# Substitutions in a minibinder against a class IV adenylate cyclase

The target is a class IV adenylate cyclase from the DPANN group, or possibly one domain of it: MREIEVKILNINKNEIEKKLALLGVKKTFEGMLEAYYFDYPNLKLRKSGKTLRLRKEDGKAVLTFKQKVNDKKFKIRNEHEVELSDFGKAKQILELLGLRVFSGINKKRTAYTLGEVHLEIDKYLGKYSFVPEFLEIESEDERLIYKYAGMLGFKPKDCKPWSMVDIINHYKVKKISNKIR

The starting binder has 72 residues: MLSLEEIFEGMVAAVDKYGKVNKKAVVKVVGLYLIYAYKNYPDEEVEELLKKFKKEIKGKHKGVEELIDSLL

The site combines a hydrophobic helical surface with several basic side chains. Binder helix 2 lies against target V173, I176 and I180, while helix 4 reaches target K175 and K179. On helix 3, binder D43, E44 and E47 form salt bridges with target K172, R46 and K127, respectively.

All structures and binding outcomes here are computed predictions, not measurements. Each variant is made from the best design so far, the incumbent, and compared with it.

## L72I

The predicted interface after L72I is about as stable as before. Leucine and isoleucine alike only graze target K127 from the binder's terminus, so L72 stays.

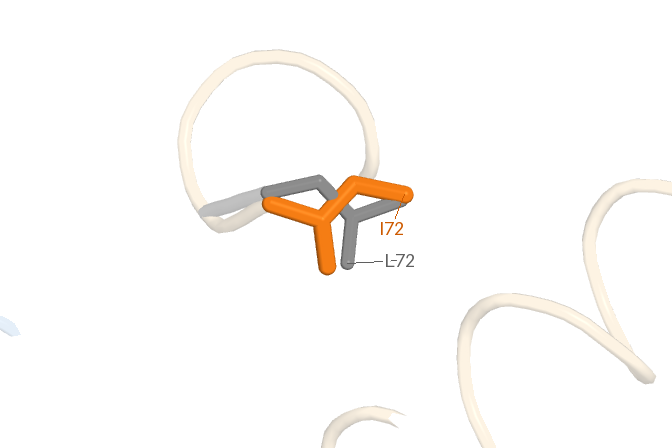
L72I, with no target residue near enough to draw; close-ups show old side chains in gray, new ones in orange and target residues in blue. The close-ups each come from a single predicted structure, whose polar contacts are dashed; the description keeps to bonds found in a majority of the models.

## P42Y and E66T

With P42Y and E66T, the binder's predicted hold is far looser. Binder P42 sits in a loop against target R46, while E66 on helix 4 only brushes target K179. The variant cannot be placed reliably. Losing the rigid proline may disturb the loop, but neither substitution is isolated, and both are dropped.

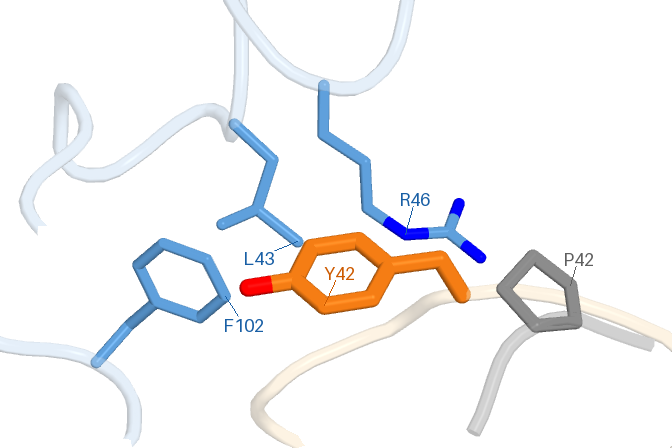
P42Y laid onto the incumbent's pose, with target L43, R46 and F102.

## K28I and G31S

Together, K28I and G31S seem to hurt predicted binding. On binder helix 2, K28 rests against target I180, and G31 lightly touches target I176 and I180. Serine might crowd this close approach, although there is no dependable pose to confirm it. The starting design remains.

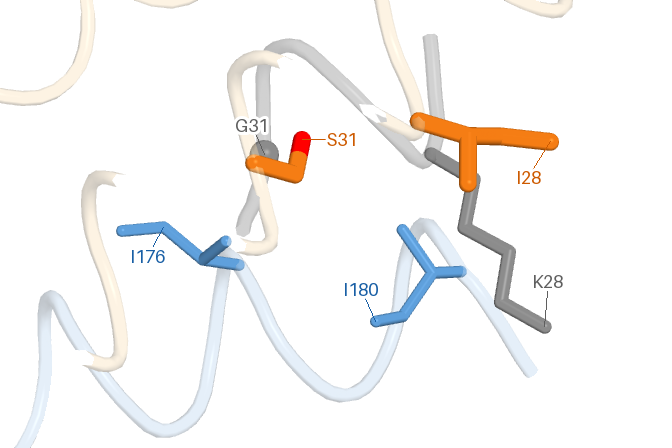
G31S and K28I, with target I176 and I180.

## D43F and E44K

Against the incumbent, D43F with E44K is predicted to bind far more strongly. Binder position 43 trades its salt bridge with target K172 for packing against target Y128, V165 and I168, plus a backbone hydrogen bond to N169. Binder Y41 also gains a backbone bond to target N169, and binder S70 meets target K179.

Binder K44, meanwhile, loses glutamate's bridge to target R46 and lies near the like charge of target K127. Burial of the aromatic ring plausibly outweighs this cost, though the pair cannot separate the effects. Both substitutions carry forward.

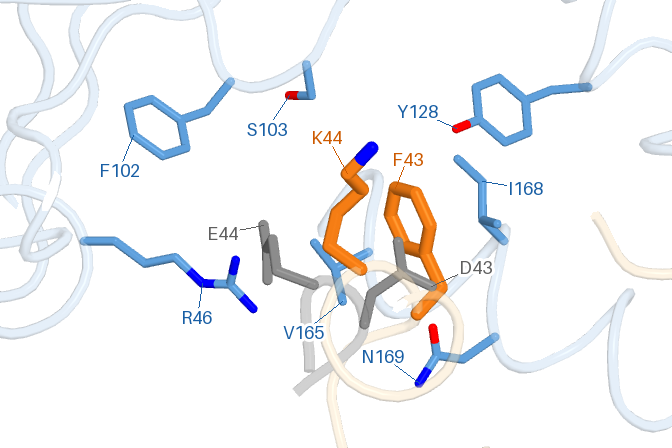
D43F and E44K, with target R46, F102, Y128, V165, I168 and N169.

## E47F

The E47F variant is predicted to engage the target far less strongly. Helix 3 loses its salt bridge to target K127, and phenylalanine finds no lasting partner. Binder L71 gains packing against target K172, but binder Y38 and Y41 lose their backbone bonds to target N169, and binder K39 leaves target V173. The acid may therefore help position its neighbours, and E47 stays.

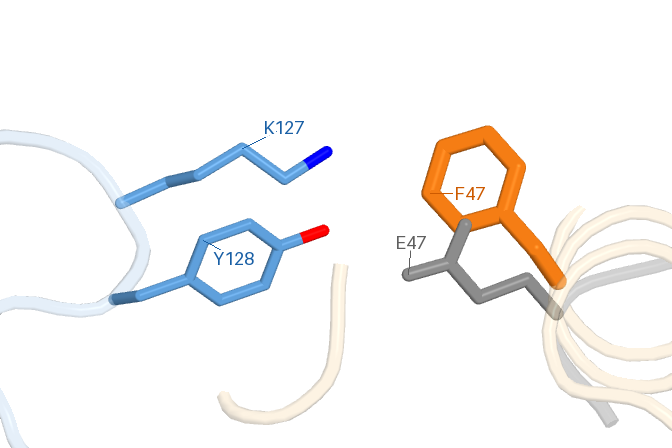
E47F, with target K127 and Y128.

## Y38M

After Y38M, the modelled interface is far less stable. On binder helix 2, Y38 packs against target K172 and I176 and makes a backbone hydrogen bond to target N169. Methionine yields no trustworthy pose, perhaps because a flexible chain cannot replace the broad, rigid ring. Tyrosine is retained.

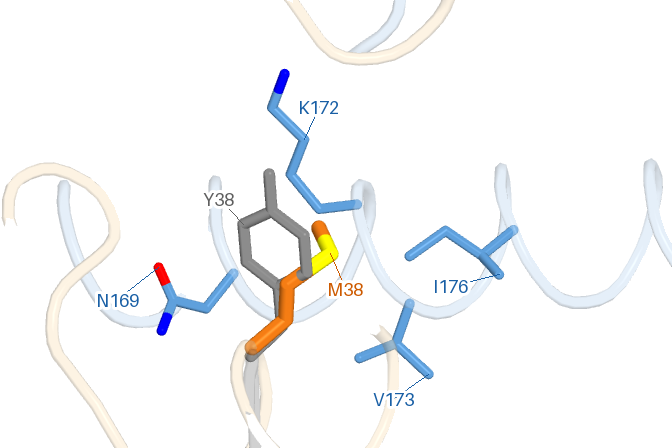
Y38M laid onto the incumbent's pose, with target N169, K172, V173 and I176.

## F43L

F43L loosens the binder's predicted hold. Leucine touches target I168 and K172 but lacks the ring's contacts with target Y128 and V165. Binder positions 41 and 43 lose their backbone bonds to target N169, and binder I35 leaves target S177. This single substitution suggests that the patch rewards phenylalanine's size and shape beyond hydrophobicity alone. F43 stays.

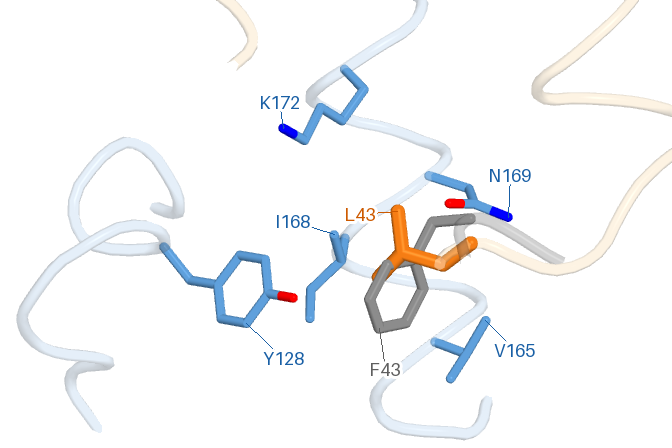
F43L, with target Y128, V165, I168, N169 and K172.

## G31F

G31F appears to hurt predicted binding severely. Glycine leaves binder helix 2 just touching target I176 and I180, and a large ring probably cannot fit between the helices. The clash is an inference, since the variant's placement is uncertain. G31 is kept.

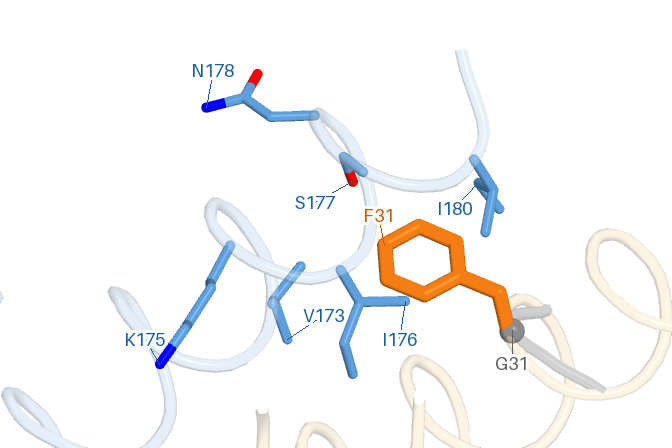
G31F laid onto the incumbent's pose, with target V173, I176, S177 and I180.

## F43I and E47R

Compared with the incumbent, F43I with E47R gives far weaker predicted binding. These helix 3 substitutions remove the ring lying against target Y128, V165 and I168 and reverse the charge facing target K127. Either could be costly, and no reliable structure emerges. Neither is kept.

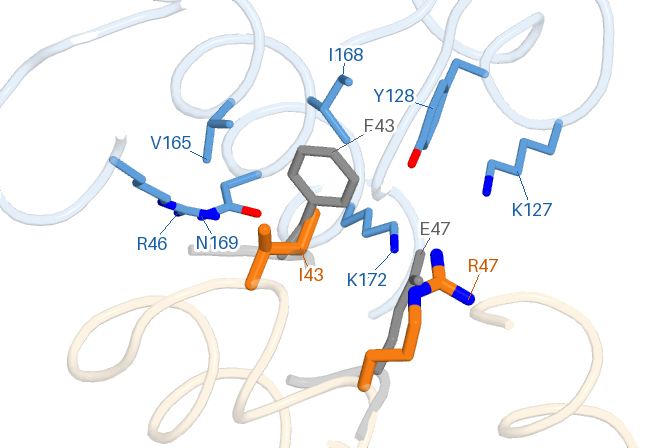
F43I and E47R, with target K127, Y128, V165, I168 and K172.

## E47D

The E47D variant is predicted to engage the target more strongly. The shorter acid switches its salt bridge from target K127 to target K172, the original partner of binder D43. Binder K44 also escapes the nearby positive charge of target K127, although binder P42 loses contact with target R46. Better charge pairing is a plausible explanation, and D47 joins the incumbent.

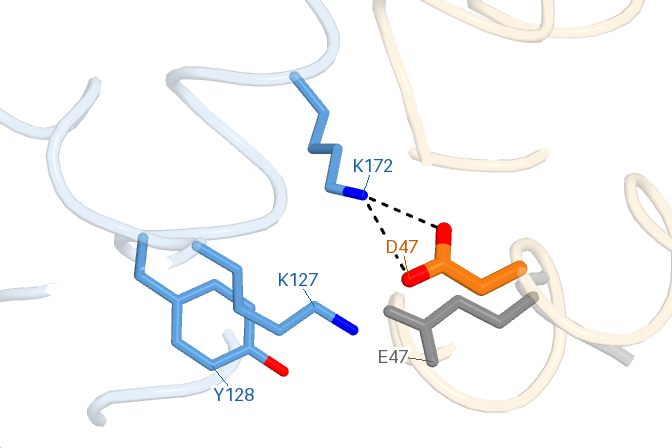
E47D, with target K127, Y128 and K172.

## K44D

The computed interface after K44D is more stable. Lysine only skims target F102 and S103, whereas aspartate packs against both and forms a salt bridge with target R46. Nearby, binder P42, F43 and E45 gain contacts with target R46, M164 and L43, respectively. An acid seems to suit this arginine, suggesting that the earlier paired gain came despite E44K. D44 carries forward.

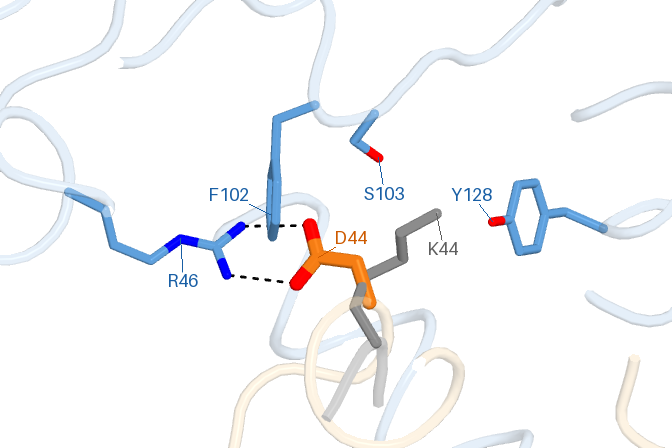
K44D, with target R46, F102, S103 and Y128.

## L32F, L34I, P42L and D47M

With L32F, L34I, P42L and D47M, the predicted hold is much looser. In the incumbent, helix 2 sets L32 against target I180 and L34 marginally against target I176. Binder P42 meets target R46 and V165, and binder D47 pairs with target K172. Methionine cannot keep that salt bridge, but with four changes and no settled pose the cause remains open. All are discarded.

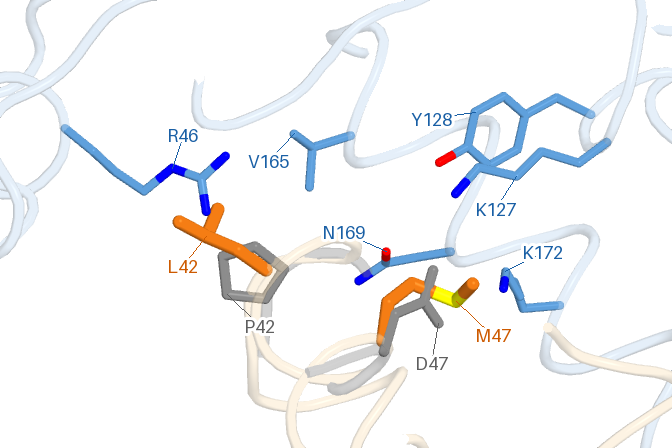
P42L and D47M laid onto the incumbent's pose, with target R46, K127, V165 and K172.

## P42K and S70G

P42K with S70G seems to impair predicted binding. Binder K42 still packs against target R46 and V165 but brings a positive charge close to the arginine. On helix 4, G70 keeps the backbone bond to target K175 and loses packing against target K179. Binder F43, D44 and E45 also lose contact with target M164, F102 and L43, respectively. Repulsion and lost packing may both contribute, and the incumbent stands.

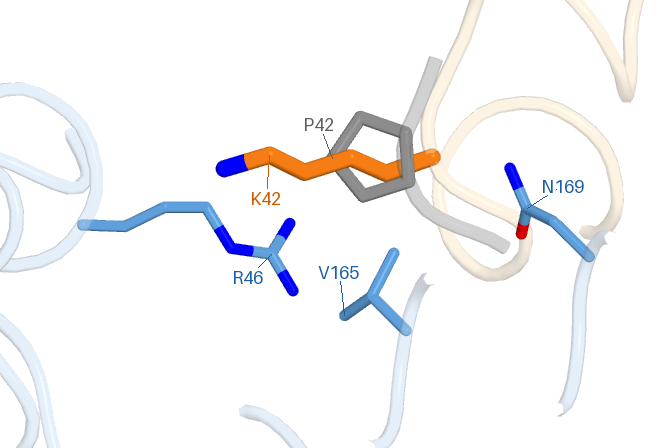
P42K, with target R46, V165 and N169.

## V27D

V27D and the incumbent are about equivalent in predicted binding. Either side chain only grazes target I180 from binder helix 2, so this position probably lies too far out for the charge to matter much. V27 remains.

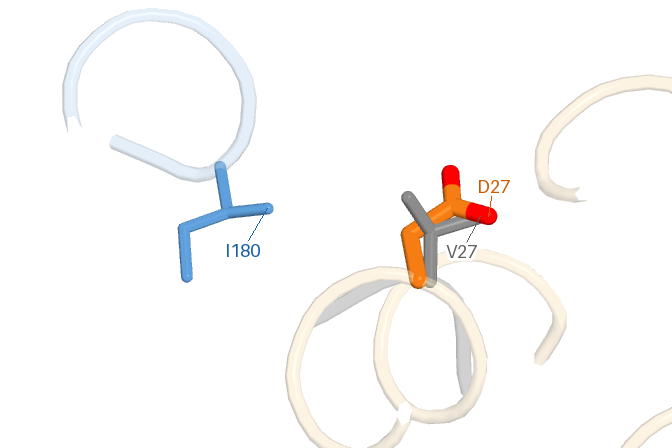
V27D, with target I180.

## D44L

The D44L variant is expected to engage the target far less strongly. Aspartate bridges to target R46 and packs against target F102 and S103. Leucine has a similar branched shape but no charge, and it gives no credible pose. This supports an electrostatic role for D44, which stays.

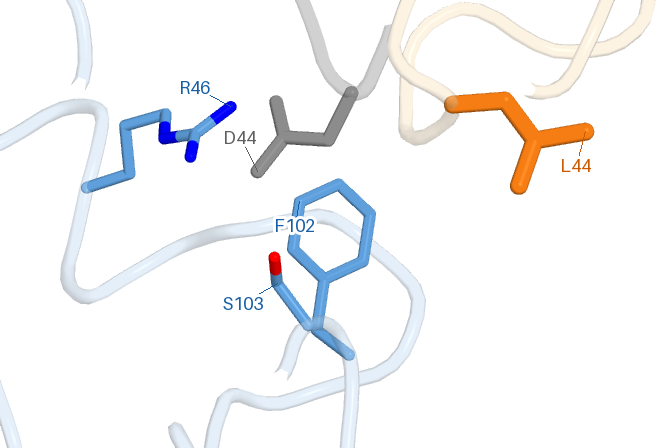
D44L laid onto the incumbent's pose, with target R46, F102 and S103.

## M1K, G10K, A13L and D44E

After M1K, G10K, A13L and D44E, the predicted interface is more stable. The longer acid at binder position 44 keeps the bridge to target R46 and packing against target S103. It adds a hydrogen bond to that serine, though it no longer packs against target F102.

Binder position 1, at the terminus, and positions 10 and 13 on helix 1 make no persistent target contact before or after. They could still affect the fold, so the gain cannot be assigned to D44E alone. All four are kept.

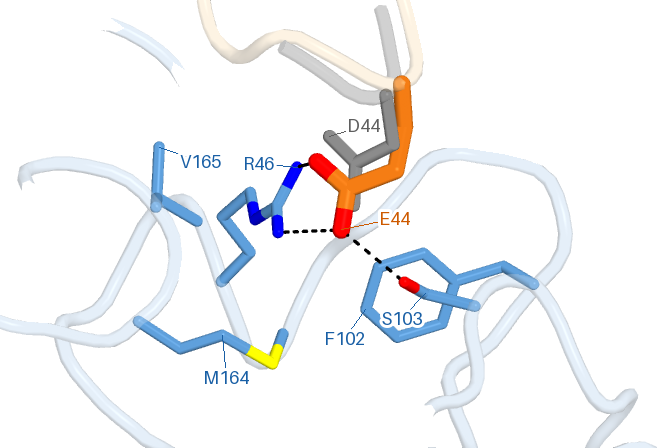
D44E, with target R46, F102, S103, M164 and V165.

## The final design and the target's preferences

The best design carries M1K, G10K, A13L, D43F and E47D, with position 44 back at its original glutamate. It is predicted to bind far more strongly than the start, through a confidently modelled interface.

Its sequence is: KLSLEEIFEKMVLAVDKYGKVNKKAVVKVVGLYLIYAYKNYPFEEVDELLKKFKKEIKGKHKGVEELIDSLL

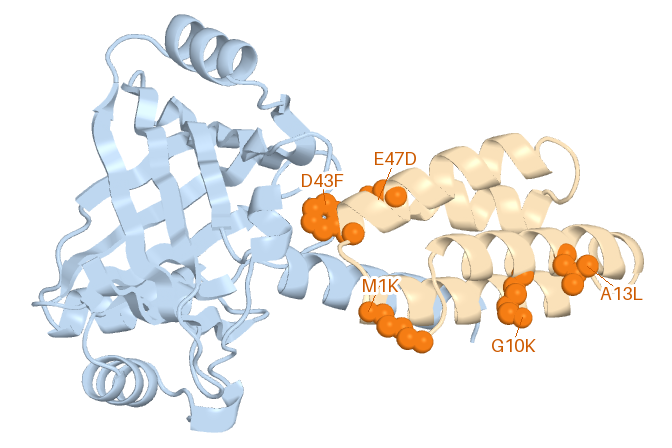
The final complex, with the target pale blue, the binder pale orange and side chains that differ from the start as orange spheres.

The predictions favor hydrophobic packing flanked by acids. Binder position 43 does best with phenylalanine, covering target Y128, M164, V165 and I168. Position 38 prefers tyrosine to methionine against target K172 and I176, and both aromatic residues make backbone bonds to target N169. Binder L32, I35 and L71 extend the packing along target V173, I176 and I180, although none is varied alone.

Binder position 44 favors aspartate or glutamate facing target R46, and position 47 favors aspartate paired with target K172. The predictions argue against hydrophobic or basic replacements for these acids, and against bulk at binder G31. Keeping binder P42 also looks prudent, though that evidence comes only from combined substitutions.